# Shaping a minibinder against a YybH family protein

An aspartate sits beside a patch of nonpolar side chains on the target, a YybH family protein from Actinomycetes. A 68-residue minibinder faces this site with its second and third helices and the loop between them.

Target sequence: MSVNTKQYSDEVQKLIEFEQAIQWQWSTGDPTGYMEVLAEDVTYFDPVAEYLVVGRDALIKHWERISGEVGITRQEYLNEVAHPNEAGDEVVLAYNFNTYQKDENGEEKLFLSWNISIVFRKINGEWKIVHGNWAQRHTLDLATTRQ

Starting binder: SRREELRREAEESLEELRRRGVSPEDVEYARQTFKEFFANAPKAGDWGLGYYVAILIMKYEYIFLLRR

Computed backbone of the complex, before any changes:
Amino acid sequence: MSVNTKQYSDEVQKLIEFEQAIQWQWSTGDPTGYMEVLAEDVTYFDPVAEYLVVGRDALIKHWERISGEVGITRQEYLNEVAHPNEAGDEVVLAYNFNTYQKDENGEEKLFLSWNISIVFRKINGEWKIVHGNWAQRHTLDLATTRQ
Amino acid sequence: SRREELRREAEESLEELRRRGVSPEDVEYARQTFKEFFANAPKAGDWGLGYYVAILIMKYEYIFLLRR
């Protein structure tokens, strides 16, 4: 009996962990982890870009403009799912994502929340991002709203 | 400075919430979030600050105006 039965193959599990690591780099102000794995023809949706961002160069410029240390102290993945295809050369990652900052009392408080989807494709033996969508999730914190 | 401009943008957005009927309590909640954001982001570049200010403005417009 296996105590550590895996939901995903070793390769998909490593891709999940890799993506989580480069997301933390972004959260702490460093976009280079994501930039290094973009496909040449990547596409991307961002809530402050009115239209689809197309191409590696355009996306790098966009992320260089907006990245920075903004005080995120913790990130949290919720409901993460990986969808590998039959051929083993594409994975869709989808998850809800929370970021936290310190409030004026030094306690962690929800800052911003996202619904994220990322499409990875294996190109010349390396996983590259071919599409991503960072959709703003308007989370209601019942302890801090009057809804 | 760019930070001063962004603080004015945040304040203008809070005033718009008030003008459109958002309660003083909800406006003050949003004001506190902007205050905490600016206190937490001393190392952010001007472009990153602008991005997150825009995101916060869109958040409160949605929560307090569009969902009502």
């Amino acid at each position: 009996m296996s105590v550590n039965t895996k939901q995903y193959s070793d390769e998909v599990q490593k891709l999940i962990e890799f993506e989580q690591a480069i997301q933390w780099q972004w959260s702490t102000g460093d976009p280079t982890g994501y930039m290094e794995v973009l496909a040449e023809d990547v596409t991307y949706f961002d809530p402050v870009a009115e239209y689809l961002v197309v191409g590696r160069d355009a996306l790098i410029k966009h992320w260089e403009r907006i990245s920075g240390e903004v005080g995120i102290t913790r990130q949290e993945y919720l409901n993460e799912v990986a969808h590998p295809n039959e051929a083993g050369d594409e994975v869709v990652l989808a998850y809800n994502f929370n970021t936290y900052q310190k409030d004026e009392n030094g306690e962690e408080k929800l800052f911003l929340s996202w619904n994220i989807s990322i499409v990875f494709r294996k190109i010349n033996g390396e996983w590259k991002i071919v599409h991503g969508n960072w959709a703003q999730r308007h989370t209601l914190d019942l302890a801090t709203t009057r809804q | 400075s760019r930070r001063e401009e962004l603080r004015r943008e945040a304040e203008e957005s809070l005033e718009e919430l008030r003008r459109r009927g958002v309660s003083p309590e909800d406006v003050e909640y949003a004001r506190q979030t902007f205050k905490e954001f600016f206190a937490n982001a001393p190392k952010a570049g001007d472009w990153g600050l602008g991005y997150y200010v825009a995101i916060l403005i869109m958040k409160y417009e949605y929560i307090f105006l569009l969902r009502r």

All structures and outcomes here come from comparing computer predictions, and none was measured. Each candidate makes changes to the incumbent, the best binder so far, and is judged against it.

## Helix 2 and the face of helix 3

What happens when p.Glu36Asp + p.Ile63Val shortens a side chain on each helix? Predicted binding is about the same, so the starting design stays. Asp36 keeps the salt bridge to target Lys109, and Val63 still rests against target His138 and Leu140. Both positions seem able to spare a carbon.

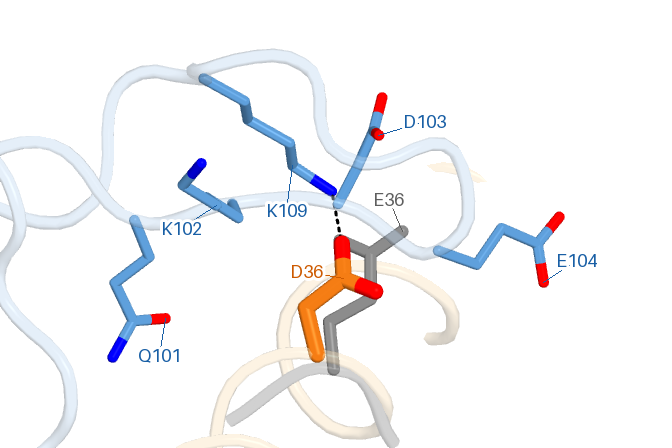
The change p.Glu36Asp near target Asp103 and Lys109, with the old side chain gray, the new one orange and target residues blue. Dashes in these pictures mark polar contacts in a single prediction; some don't hold up in repeat predictions, and the text doesn't count them.

How does p.Tyr29Ile + p.Phe37Arg + p.Arg67Lys compare? It is predicted to impair binding severely. In the incumbent, Tyr29 meets target Lys109, Phe37 lies against target Val70 and Phe111, and Arg67 touches target Leu140. The candidate cannot be placed reliably. A charge in the nonpolar surroundings of Phe37 is a plausible cause, though not an isolated one.

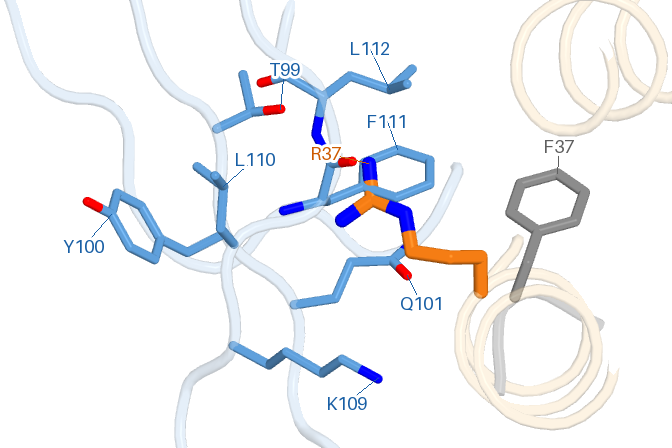
The change p.Phe37Arg, laid onto the earlier design's pose, near target Gln101 and Phe111.

What follows from altering two charges with p.Glu36Gln + p.Arg67Glu? Little difference in binding is expected, and the incumbent remains. Gln36 stays against target Asp103 but gives up the salt bridge to target Lys109, while Glu67 loses touch with target Leu140. Neither lost contact looks essential, although new ones elsewhere may compensate.

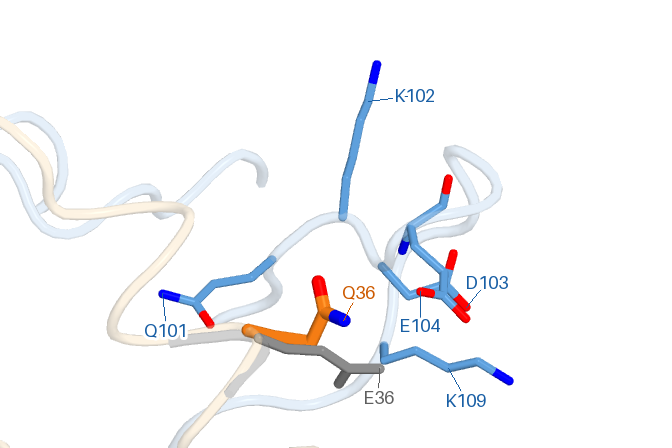
The change p.Glu36Gln beside target Asp103 and Lys109.

How does the binder respond when p.Phe37Met + p.Tyr51Ala removes two rings? The pair is expected to hurt. Tyr51, on helix 3, hydrogen-bonds to target Asp46 and nestles among target Val48, Ile66 and Trp114. Alanine can supply neither that bond nor that bulk, but with no trustworthy pose, its share of the loss cannot be separated from the methionine's.

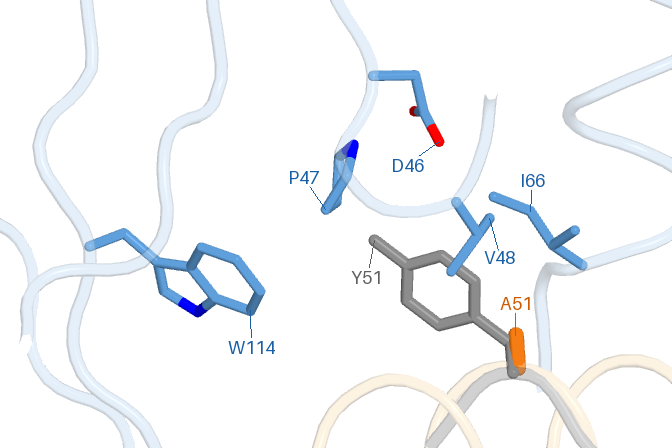
The change p.Tyr51Ala among target Asp46, Val48, Ile66 and Trp114.

What does p.Phe37Trp + p.Asn40Thr + p.Ala41Lys do around the end of helix 2? A large loss of binding is predicted, and the binder's placement becomes uncertain. In the incumbent, Phe37 and Ala41 both touch target Val70, while Asn40 hydrogen-bonds to the backbone of target Lys102. Two larger side chains may crowd this corner, and threonine may miss the bond.

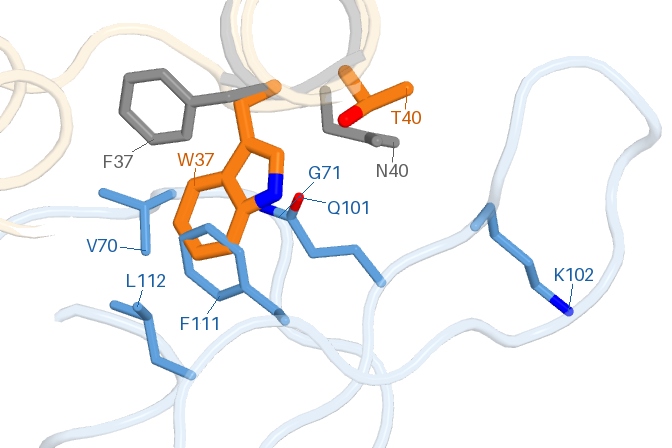
The changes p.Phe37Trp + p.Asn40Thr, laid onto the earlier design's pose, near target Val70, Lys102 and Phe111.

## The central patch and its flanks

Where does p.Lys43Asn + p.Ile55Leu rank? It is predicted to improve binding and becomes the incumbent. Binder loop position 43 has no lasting target contact before or after. Leu55, like isoleucine, lies against target Pro47, Leu112, Trp114 and Gln136, though it loses target Val48. Binder Thr33 also gains a hydrogen bond to target Lys109. Leucine's branching may suit the patch better, but the contacts do not settle this.

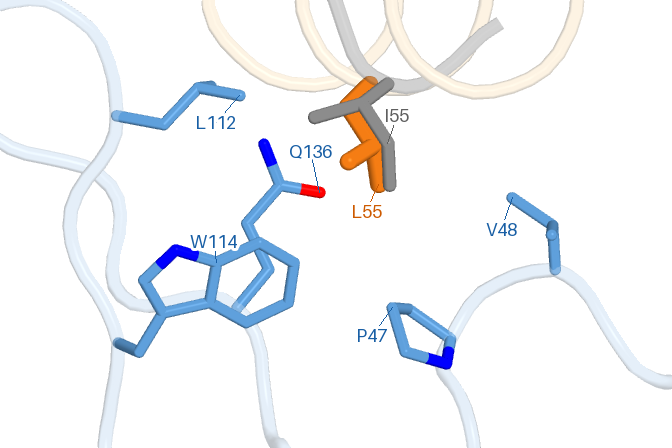
The change p.Ile55Leu among target Pro47, Leu112, Trp114 and Gln136.

What comes of introducing two amides with p.Asp26Gln + p.Tyr51Asn? This is expected to hurt badly, and no dependable pose emerges. Binder Asp26 has no regular partner on the target, which points toward position 51. Asparagine can form hydrogen bonds, but is probably too short to reach target Asp46 or cover the nonpolar surface beside it.

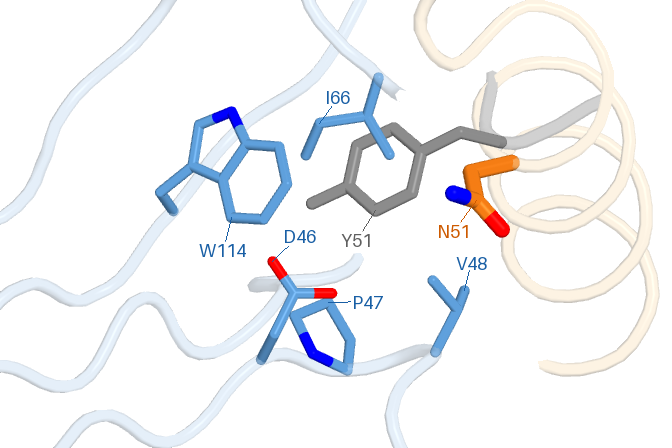
The change p.Tyr51Asn, laid onto the earlier design's pose, near target Asp46 and Trp114.

How does p.Lys35Glu + p.Ile63Lys fare? Predicted binding falls sharply, with the complex left poorly defined. The incumbent's Lys35 forms a salt bridge with target Glu104, and its Ile63 touches target His138, Thr139 and Leu140. Glutamate could turn the first attraction into repulsion, while lysine brings charge to a largely nonpolar contact. Either could be responsible.

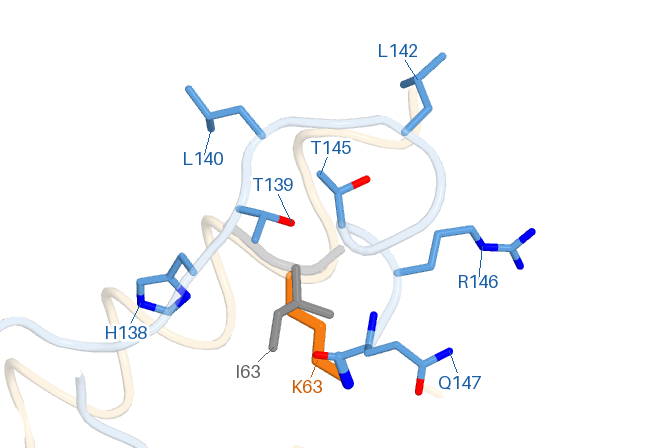
The change p.Ile63Lys near target His138, Thr139 and Leu140.

What if p.Asn40Leu + p.Tyr51Phe removes polar groups while keeping similar bulk? The changes are predicted to impair binding greatly, and the pose is unreliable. The new side chains cannot hydrogen-bond to the backbone of target Lys102 or to target Asp46, respectively. Shape alone seems insufficient at one or both positions.

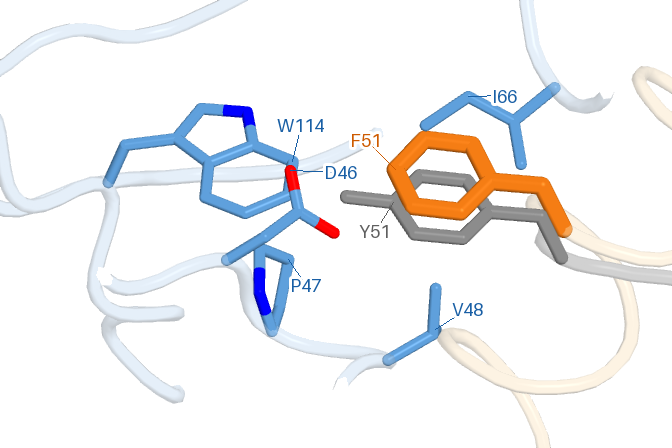
The change p.Tyr51Phe beside target Asp46, Val48 and Ile66.

What is the effect of p.Glu36Asn + p.Ala54Tyr? It is expected to help, and both changes are carried forward. Glu36 pairs with target Lys109 but also sits close to the like-charged target Asp103. Neutral Asn36 keeps only the latter contact, perhaps relieving repulsion, although the earlier candidate with neutral glutamine showed no gain. Tyr54 finds no stable partner, while binder Trp47 and Leu55 pick up target Ile66 and Val48, respectively. Credit remains unassigned.

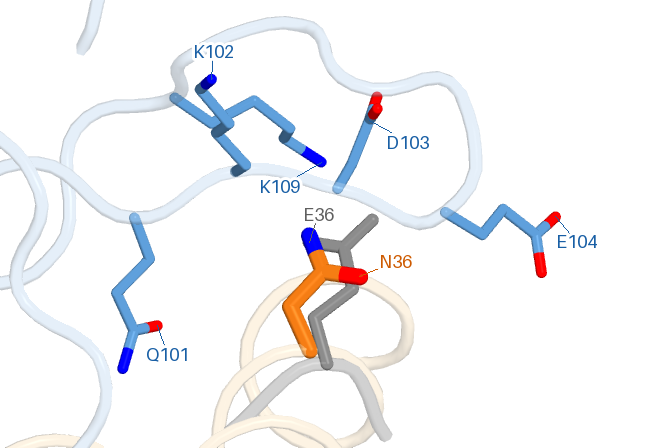
The change p.Glu36Asn near target Asp103, Glu104 and Lys109.

How does helix 3 take p.Trp47Asp + p.Tyr51Phe + p.Tyr60Phe? Binding is predicted to be heavily impaired. Asp47 gains a salt bridge to target Arg65 but loses tryptophan's contact with target Ile66. Phe51 stays against target Val48 and Ile66 without the hydrogen bond to target Asp46, and Phe60 only grazes target Leu140. Every candidate replacing Tyr51 has done worse, suggesting that its hydroxyl matters, though it is never changed alone.

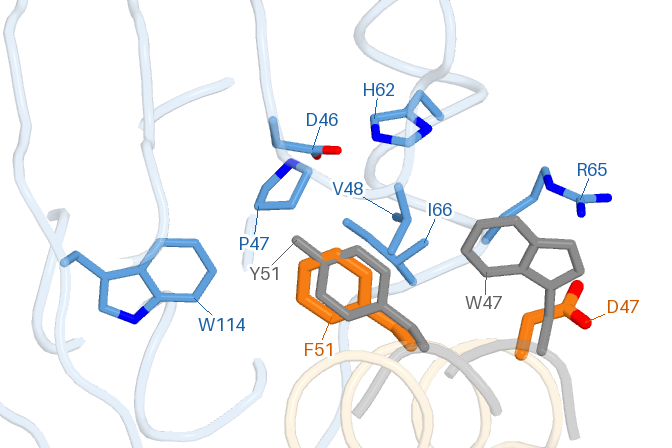
The changes p.Trp47Asp + p.Tyr51Phe near target Asp46, Arg65 and Ile66.

## The rim and the target's loops

What do three tyrosines bring in p.Glu25Tyr + p.Asn36Tyr + p.Met58Tyr? They are expected to hurt considerably. Binder position 25 still has no stable contact, Tyr36 touches target Asp103 and Glu104, and Tyr58, like methionine, merely brushes target Val48, Gln136 and His138. Binder Asn40 loses target Gly71, but these small shifts do not explain so large a drop.

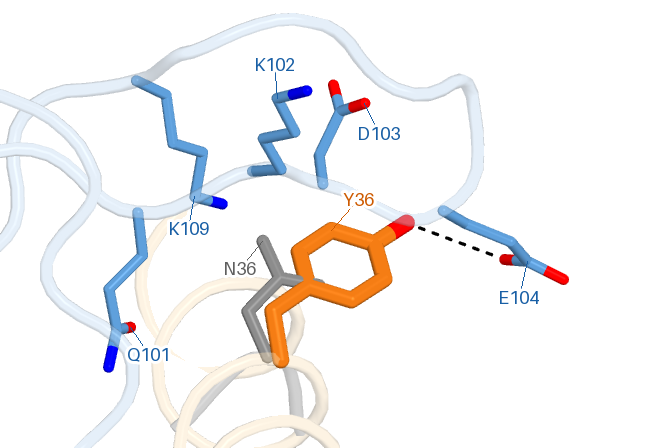
The change p.Asn36Tyr beside target Asp103 and Glu104.

Where does p.Leu56Phe + p.Arg67Ile leave the design? The combination is predicted to impair binding. Phe56 meets target Phe111 and Leu112 just as leucine does, while Ile67 loses arginine's hydrogen bond to the backbone of target His138. Binder Lys59 also loses its bond to the backbone of target Phe111, possibly because the larger ring disturbs the local fit.

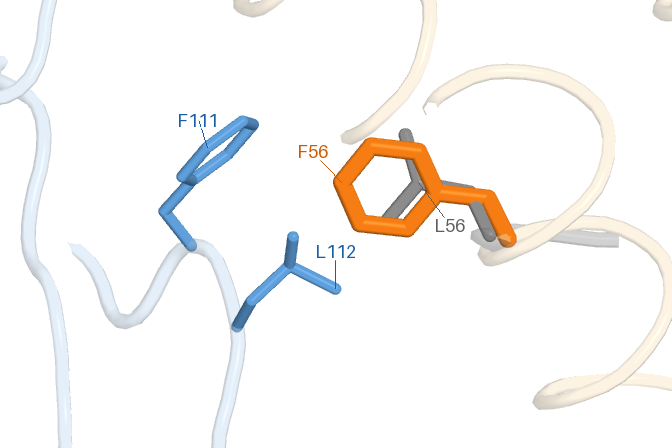
The change p.Leu56Phe against target Phe111 and Leu112.

What results from p.Glu25Leu + p.Asn40Ala? It is expected to hurt. Binder position 25 makes no lasting contact in either form. Asn40 touches target Gly71 and Gln101 and bonds to the backbone of target Lys102, whereas Ala40 only skims the surface. Losing that polar anchor is the likelier cause.

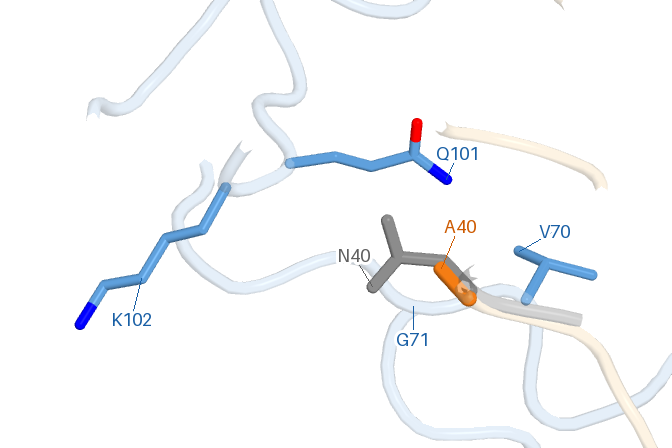
The change p.Asn40Ala near target Gly71, Gln101 and Lys102.

How do the short polar side chains of p.Gly45Ser + p.Met58Asp perform? They are predicted to improve binding, giving a new incumbent. In the binder's loop, Ser45 adds a hydrogen bond to the backbone of target Arg65, where glycine had no stable contact. Asp58 replaces methionine's glancing contacts with hydrogen bonds to target Gln136 and His138. Both may contribute by engaging nearby polar groups.

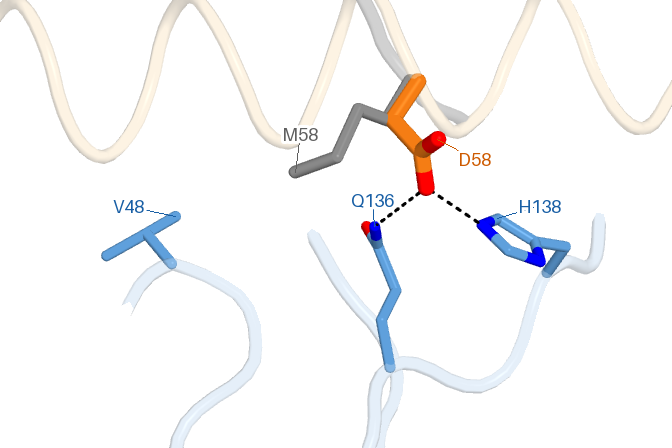
The change p.Met58Asp near target Val48, Gln136 and His138.

What does trimming helix 3 with p.Tyr54Ala + p.Tyr60Phe + p.Ile63Val do? It is expected to help, and all three changes are kept. Binder position 54 returns to alanine, still without a steady partner, so tyrosine there appears dispensable. Phe60 keeps target Leu140, and Val63 holds target His138 and Leu140 while releasing target Thr139. No new contact accounts for the gain.

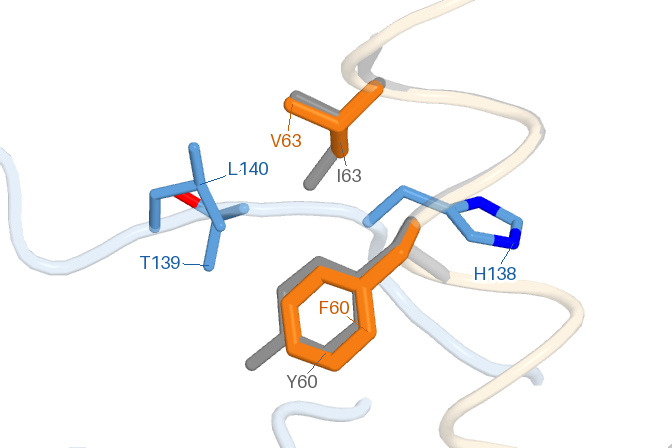
The changes p.Tyr60Phe + p.Ile63Val beside target His138, Thr139 and Leu140.

## The whole interface

This last candidate is the best overall, with predicted binding far better than the start's. It carries p.Glu36Asn + p.Lys43Asn + p.Gly45Ser + p.Ile55Leu + p.Met58Asp + p.Tyr60Phe + p.Ile63Val.

Final binder: SRREELRREAEESLEELRRRGVSPEDVEYARQTFKNFFANAPNASDWGLGYYVALLIDKFEYVFLLRR

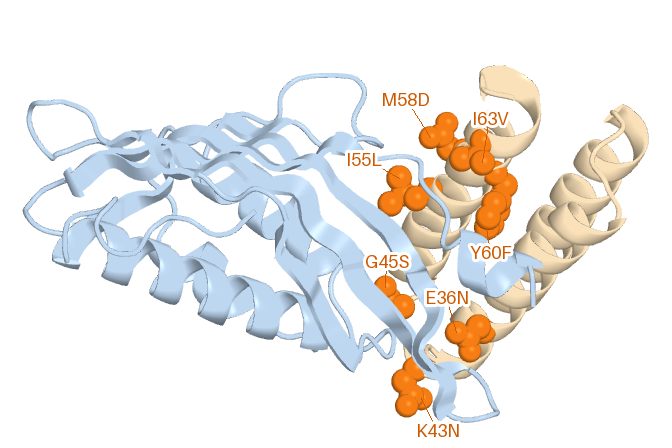
The final complex, with the target pale blue, the binder pale orange and side chains that differ from the start as orange spheres.

The predictions favor a nonpolar core with well-placed hydrogen bonds. At its center, binder Tyr51 offers a ring to target Val48, Ile66 and Trp114 and a hydroxyl to target Asp46. Binder Leu55 fills the adjoining patch, while Phe37, Tyr52 and Leu56 together cover target Val70, Phe111 and Leu112.

Around that core, they favor short polar side chains at binder positions 40, 45 and 58, reaching the target's backbone or its Gln136 and His138. Nonpolar residues at binder positions 60 and 63 suit target Leu140, and binder position 36 accepts an acid or an amide.

Because the changes came in groups, the warnings are inferences. The predictions argue against replacing the binder's Tyr51, Phe37 or Asn40, putting a charge at its positions 47 or 63, or setting an acid opposite target Glu104.